# Fitting a minibinder to an HTH crp-type domain

How do you grip a hydrophobic patch ringed by charges? That is the problem posed by this HTH crp-type domain-containing protein from a bioreactor metagenome, where leucine, isoleucine and phenylalanine lie among arginines, lysines and aspartates.

Target: MNRTIRECIISYLDYESKRQETKTIRLEISKKALAERIGVQRTSLSRELAKMRDERLIEFDSDKIKILYTHDTELMS

Starting 78-residue minibinder: SVAREAVRAGRRLADRVERAPGSSPEQRRAARLLRRLADQVAASPSPEKVEGLQEARELLRRGDASLAHSLLFLYISD

Co-folded model of the target and the binder:
Amino acid sequence: MNRTIRECIISYLDYESKRQETKTIRLEISKKALAERIGVQRTSLSRELAKMRDERLIEFDSDKIKILYTHDTELMS
Amino acid sequence: SVAREAVRAGRRLADRVERAPGSSPEQRRAARLLRRLADQVAASPSPEKVEGLQEARELLRRGDASLAHSLLFLYISD
């Protein structure tokens, strides 16, 4: 089973949340680098980010993404 | 130039959206971000940001403020 764009975003955010010790993640790589790491064009990434925000899983503004989800299993339910 | 035209078009749309009494908070937020990207392109043009500016402007113009916001987030530099 291939990882979805959403799963890749969550994996990155969970890692950064632990490292930065916060739910409000400051992006330390460029957004271009993030899209390249996930292996998608920026437009595909923007669509998934919009969906996740509409579902109340994240918020984003400026160079920060705020995590609103609590656990991977809850995201899949 | 393509960059100057994109900046002008982006600023005009942002002004129109922000001044329109019927604009939603989401539309106004996207308009403010559109202006920020236009300002960044004006200060330091790049083909990548010009493309992002043009695409985000078109999304906002046709009413897709949510997707415009997401795209603008991805193209705006710190």

The binder's fourth helix lies across the target's Ser46, Leu49 and Phe60, while its second and third helices reach the flanking arginines. Each round tests script-chosen binder edits against the incumbent, the best design so far. All complexes are modelled and all outcomes are predictions, with nothing measured.

## Round 1

Q: After Ser66Trp and Leu74Gln, does binding go down?

A: Yes, predicted binding goes down. Ser66 only grazes the target, but Leu74 nestles against target Leu45 and Leu49. The variant has no reliable placement. Added bulk or lost hydrophobic packing could be responsible.

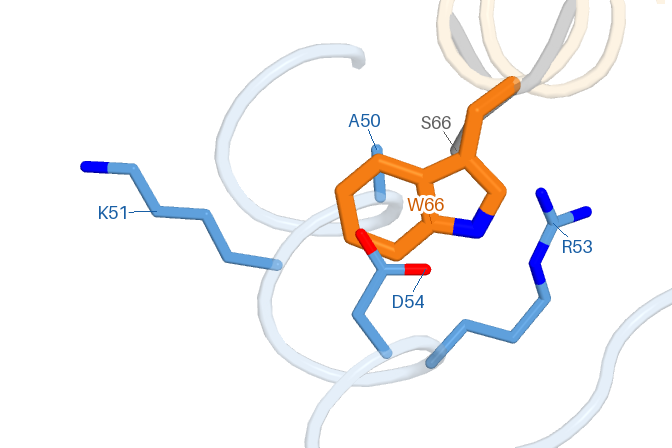
Ser66Trp overlaid on the earlier pose, old side chain gray and new orange, with target Ala50, Arg53 and Asp54 in blue. In every panel, a dashed line is a polar contact in that particular model; a bond that most other predictions lack is treated as absent in the text.

## Round 2

Q: Do Glu48Ile and Glu55Gln make the binder less effective?

A: Yes, it is predicted to be less effective. Both remove negative charge from helix 3, where Glu48 forms a salt bridge with target Arg42 and Glu55 brushes target Thr43. Losing the bridge may matter, though the new contacts are uncertain.

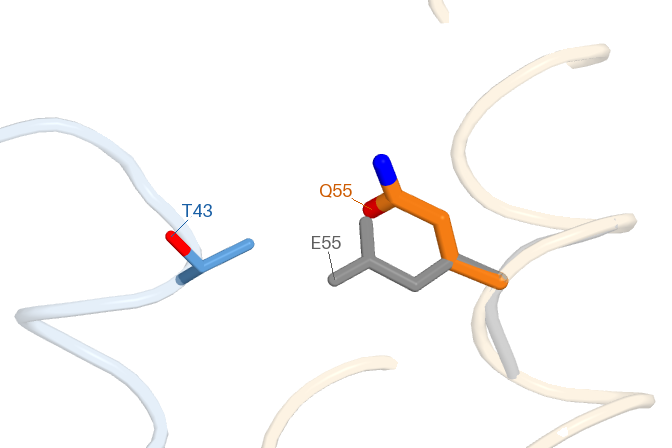
Glu55Gln overlaid on the earlier pose, beside target Thr43.

## Round 3

Q: With Arg36Gln and Phe73Asn, should we expect the design to keep, gain or lose binding?

A: Expect it to lose binding. Arg36 is peripheral, whereas Phe73 sits among target Leu49, Phe60 and Ile65. No convincing complex emerges, plausibly because small, polar asparagine cannot replace the ring.

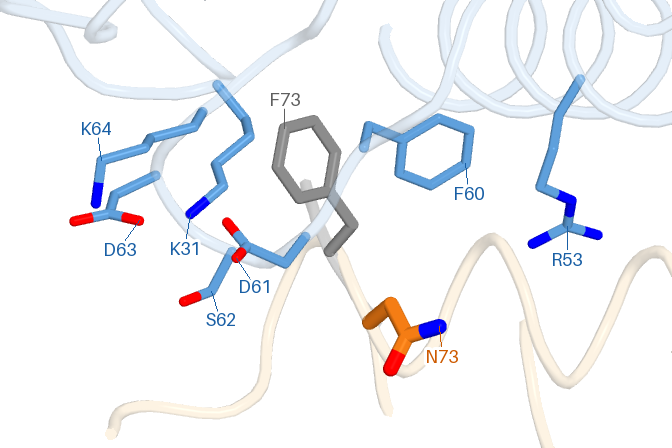
Phe73Asn with target Lys31, Phe60, Asp61 and Ser62.

## Round 4

Q: With Leu71Ile and Tyr75Trp, is binding worse or better?

A: Worse, as modelled. Leu71 rests against target Thr43 and Ser46, and Tyr75 against target Arg42. Both replacements preserve broad chemistry but alter shape, which may explain why the variant finds no clear fit.

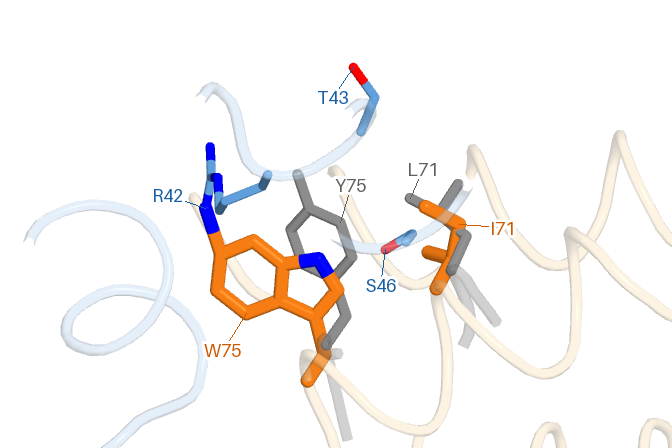
Leu71Ile and Tyr75Trp with target Arg42, Thr43 and Ser46.

## Round 5

Q: If the binder carries Glu26Arg and Ser66Asp, does binding get stronger?

A: No, it is predicted to weaken. Glu26, on helix 2, pairs with target Arg53, and Ser66 lies near target Asp54. Each edit could bring like charges together, although the resulting arrangement is unresolved.

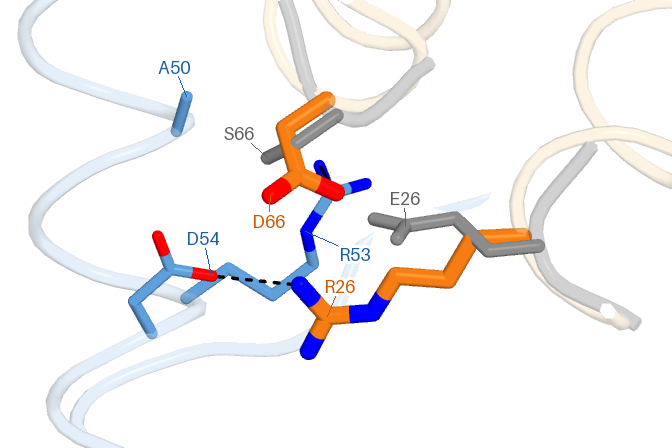
Ser66Asp and Glu26Arg with target Ala50, Arg53 and Asp54.

## Round 6

Q: After Tyr75Arg, does binding drop?

A: Yes, computed binding drops. An aromatic ring lying against target Arg42 gives way to another positive charge. Repulsion or lost packing is plausible, but there is no dependable structure to check.

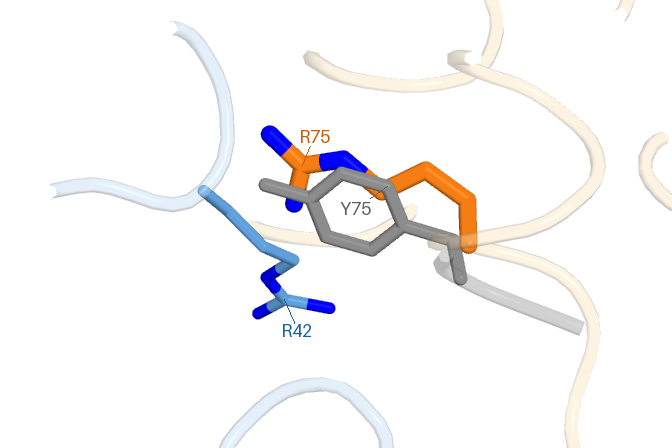
Tyr75Arg with target Arg42.

## Round 7

Q: Do Leu67Arg and Asp78Lys leave the binder less effective?

A: Yes, by prediction, and its position becomes uncertain. Leu67 leans on target Ser46 and Arg47, so arginine there may be repelled. Lysine could relieve the tail's like-charge encounter between binder Asp78 and target Asp63, but the pair brings no net benefit.

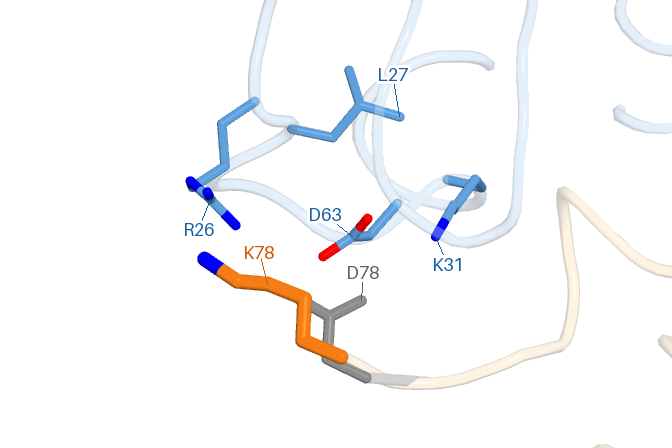
Asp78Lys with target Arg26, Lys31 and Asp63.

## Round 8

Q: Is the Phe73Leu variant expected to keep, gain or lose binding?

A: It is expected to lose binding. Leucine is still hydrophobic, yet the binder no longer settles convincingly. This lone edit suggests that the pocket around target Leu49 and Phe60 needs phenylalanine's size or flat face.

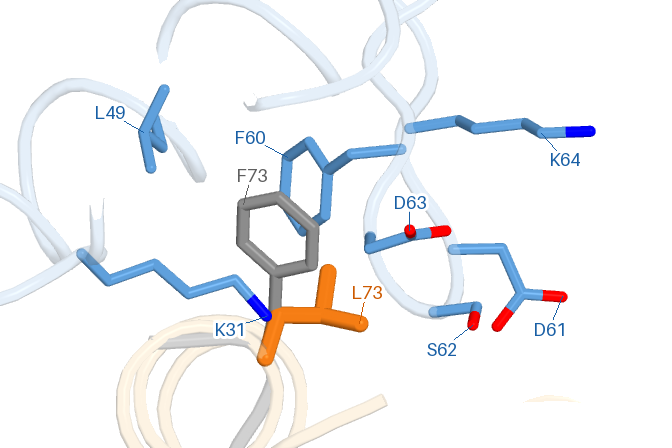
Phe73Leu overlaid on the earlier pose, among target Lys31, Leu49 and Phe60.

## Round 9

Q: Do Glu55Asn and Leu74Asp make binding worse or better?

A: Predicted binding is worse. Glu55 has little contact to lose, while aspartate at 74 would put a charge against target Leu45 and Leu49. Burying charge is costly, a possible reason no clear pose appears.

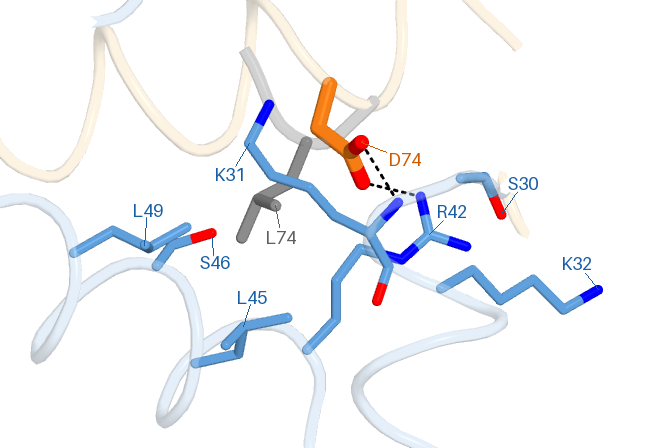
Leu74Asp with target Lys31, Arg42, Leu45 and Leu49.

## Round 10

Q: Would Glu55Trp and Phe73Glu strengthen binding?

A: No, modelled binding weakens, leaving no trustworthy contacts to inspect. Tryptophan adds bulk near target Thr43, and glutamate offers a charge to the pocket that held Phe73. The result fits a need for that ring without isolating it.

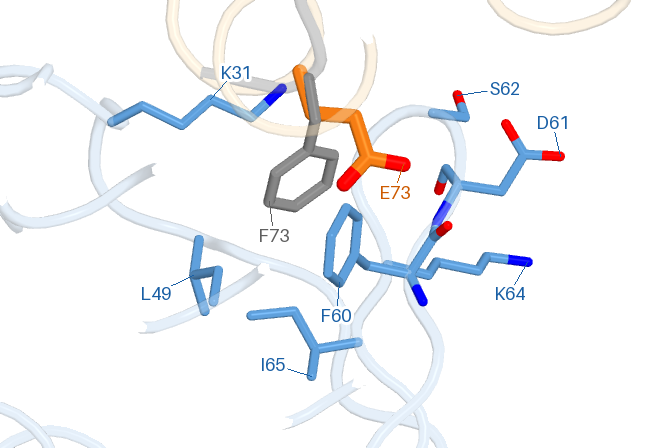
Phe73Glu overlaid on the earlier pose, among target Leu49, Phe60 and Ile65.

## Round 11

Q: After Glu26Asp and Arg36Glu, does binding go down?

A: No, predicted binding goes up, and both edits enter the incumbent. The shorter Asp26 keeps the salt bridge to target Arg53. Arg36 skimmed target Ser62, while Glu36 has no lasting partner. Extra negative charge may suit this largely basic site, but neither edit can be credited alone.

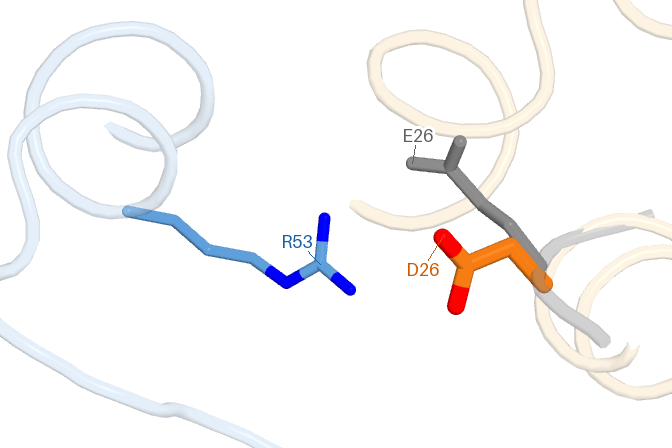
Glu26Asp with target Arg53.

## Round 12

Q: Do Ser66Phe and Tyr75Lys render the binder less effective?

A: Yes, far less effective by prediction, with no well-defined complex. In the incumbent, Ser66 hydrogen-bonds to target Asp54, which a phenylalanine side chain cannot do. Lysine also replaces the ring beside target Arg42 with a like charge.

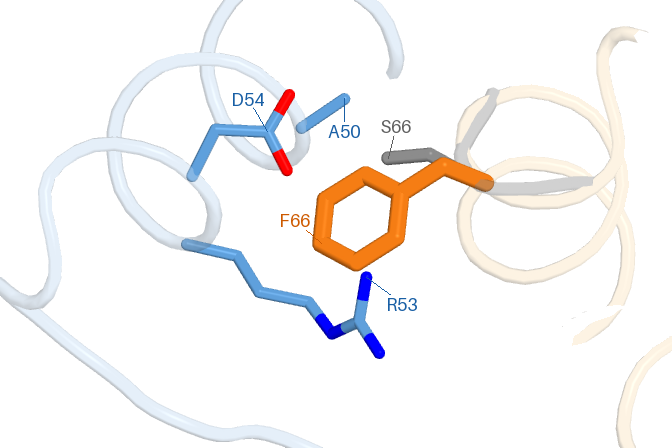
Ser66Phe overlaid on the earlier pose, near target Ala50, Arg53 and Asp54.

## Round 13

Q: With Asp26Arg and His69Arg, is binding likely to be kept, gained or lost?

A: A large loss is predicted. Asp26 pairs with target Arg53, and His69 rests on target Phe60. The variant cannot be placed reliably, perhaps because both new arginines would sit near that target arginine.

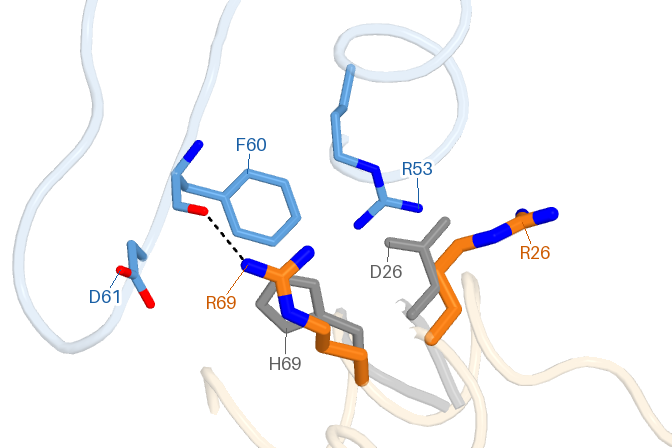
His69Arg and Asp26Arg with target Arg53, Phe60 and Asp61.

## Round 14

Q: With Ser77Asn, is binding worse or better?

A: Better, as computed, so Asn77 joins the incumbent. Neither residue at this tail position touches the target steadily. However, neighboring Asp78 gains packing against target Ser30 and Lys31 and a hydrogen bond to the latter's backbone, suggesting an indirect effect on the tail's shape.

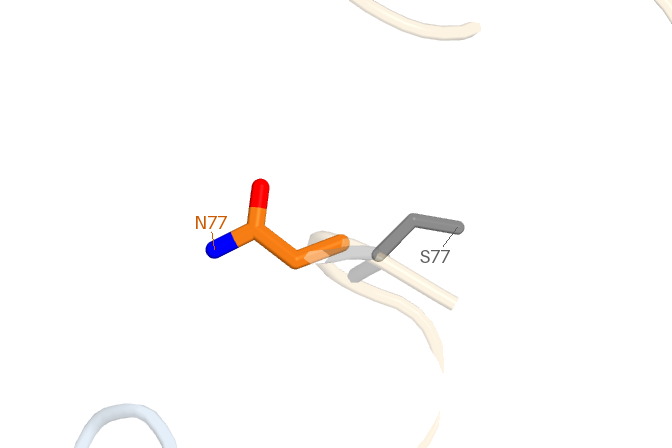
Ser77Asn, with no target residue close enough to draw.

## Round 15

Q: If the binder carries Leu71Asp, does binding get stronger?

A: No, it is predicted to weaken greatly. Leu71's packing against target Thr43 and Ser46 is exchanged for a salt bridge to target Arg53, and the binder shifts. Despite other new contacts, Glu48 loses its bridges to target Lys32 and Arg42, and Ser66 its bond to target Asp54. A new salt bridge need not mean a better interface.

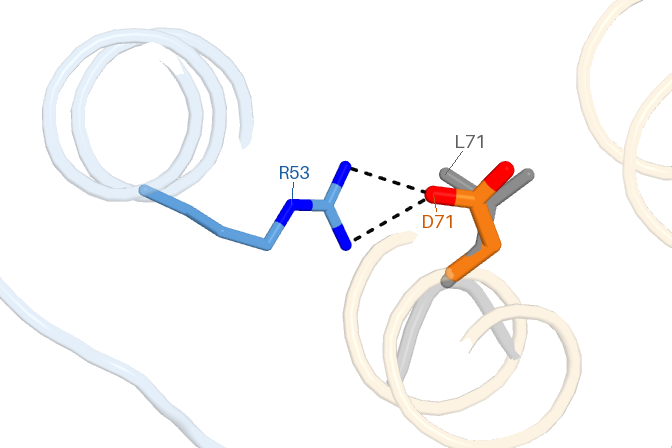
Leu71Asp near target Arg53, with the old binder overlaid on the new pose.

## Round 16

Q: After Leu74Trp and Asp78Tyr, does binding fall?

A: Yes, predicted binding falls sharply, and no credible fit remains. Tryptophan may overfill Leu74's space beside target Leu45 and Leu49. Tyrosine gives up Asp78's current salt bridge to target Arg42 and may disturb its hydrogen bonds to the target backbone.

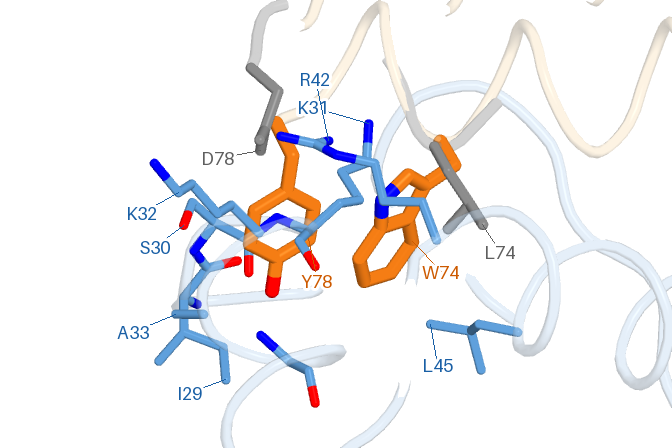
Leu74Trp and Asp78Tyr overlaid on the earlier pose, with target Lys31, Lys32, Arg42 and Leu45.

## Round 17

Q: Do Gln40Glu and His69Tyr make the binder less effective?

A: No, it is predicted to be far more effective, and the incumbent takes both edits. Tyr69 preserves histidine's packing against target Arg53 and Phe60, trading a hydrogen bond to the former for one to the latter's backbone. Phe73 loses touch with target Leu27. The new bond may help, as may Glu40's charge, although that helix 2 position makes no stable contact before or after.

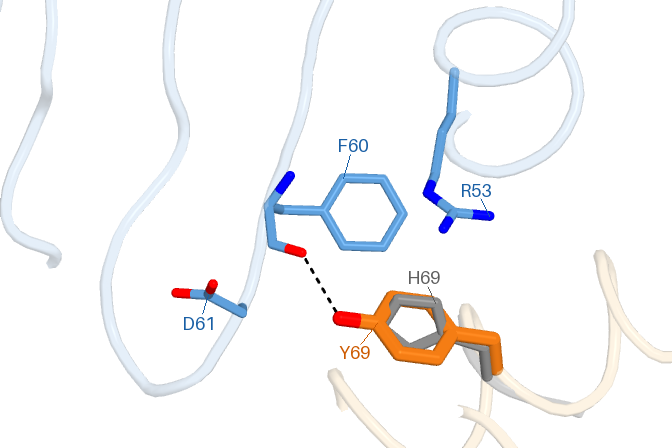
His69Tyr with target Arg53, Phe60 and Asp61.

## Round 18

Q: Should the Ser70Thr variant keep, gain or lose binding?

A: It is expected to lose a great deal. Ser70 fits against target Ser46, Ala50 and Phe60, hydrogen-bonding to the Ser46 backbone. Threonine loses that bond and touches target Leu49, which Phe73 no longer reaches. The extra methyl group seems to crowd the core.

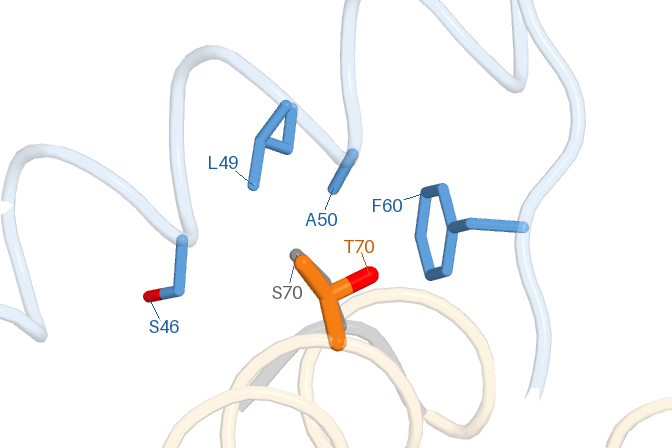
Ser70Thr with target Ser46, Leu49, Ala50 and Phe60.

## What this target wants

The best design comes from round 17 and carries Glu26Asp, Arg36Glu, Gln40Glu, His69Tyr and Ser77Asn. Its interface is confidently modelled, and its predicted binding is far better than the starting design's.

Final design: SVAREAVRAGRRLADRVERAPGSSPDQRRAARLLRELADEVAASPSPEKVEGLQEARELLRRGDASLAYSLLFLYIND

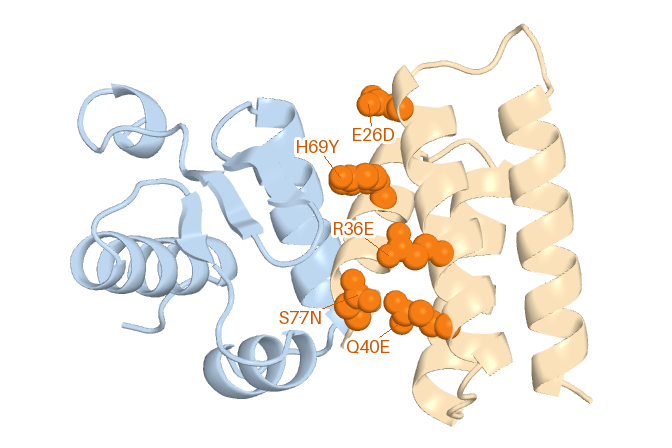
The final complex, target pale blue and binder pale orange, with changed side chains as orange spheres.

The predictions favor a closely fitted fourth helix: aromatic Phe73 and medium-sized, hydrophobic Leu74 in the core, little Ser70 beside them, and Leu67 and Leu71 alongside. At the edges, they favor tyrosines at binder positions 69 and 75 against the target's arginines, and a small hydrogen-bonding residue at 66.

Around that core, they favor acids: binder Asp26 facing target Arg53, Glu48 bridging target Lys32 and Arg42, and Asp78 holding the target backbone, apparently helped by Asn77. Several of these preferences rest on paired edits, so the clearest evidence concerns positions 70, 71, 73, 75 and 77. The predictions argue against placing positive charges opposite the target's arginines, swapping core hydrophobic residues for polar ones, or adding bulk where the helix already fits snugly.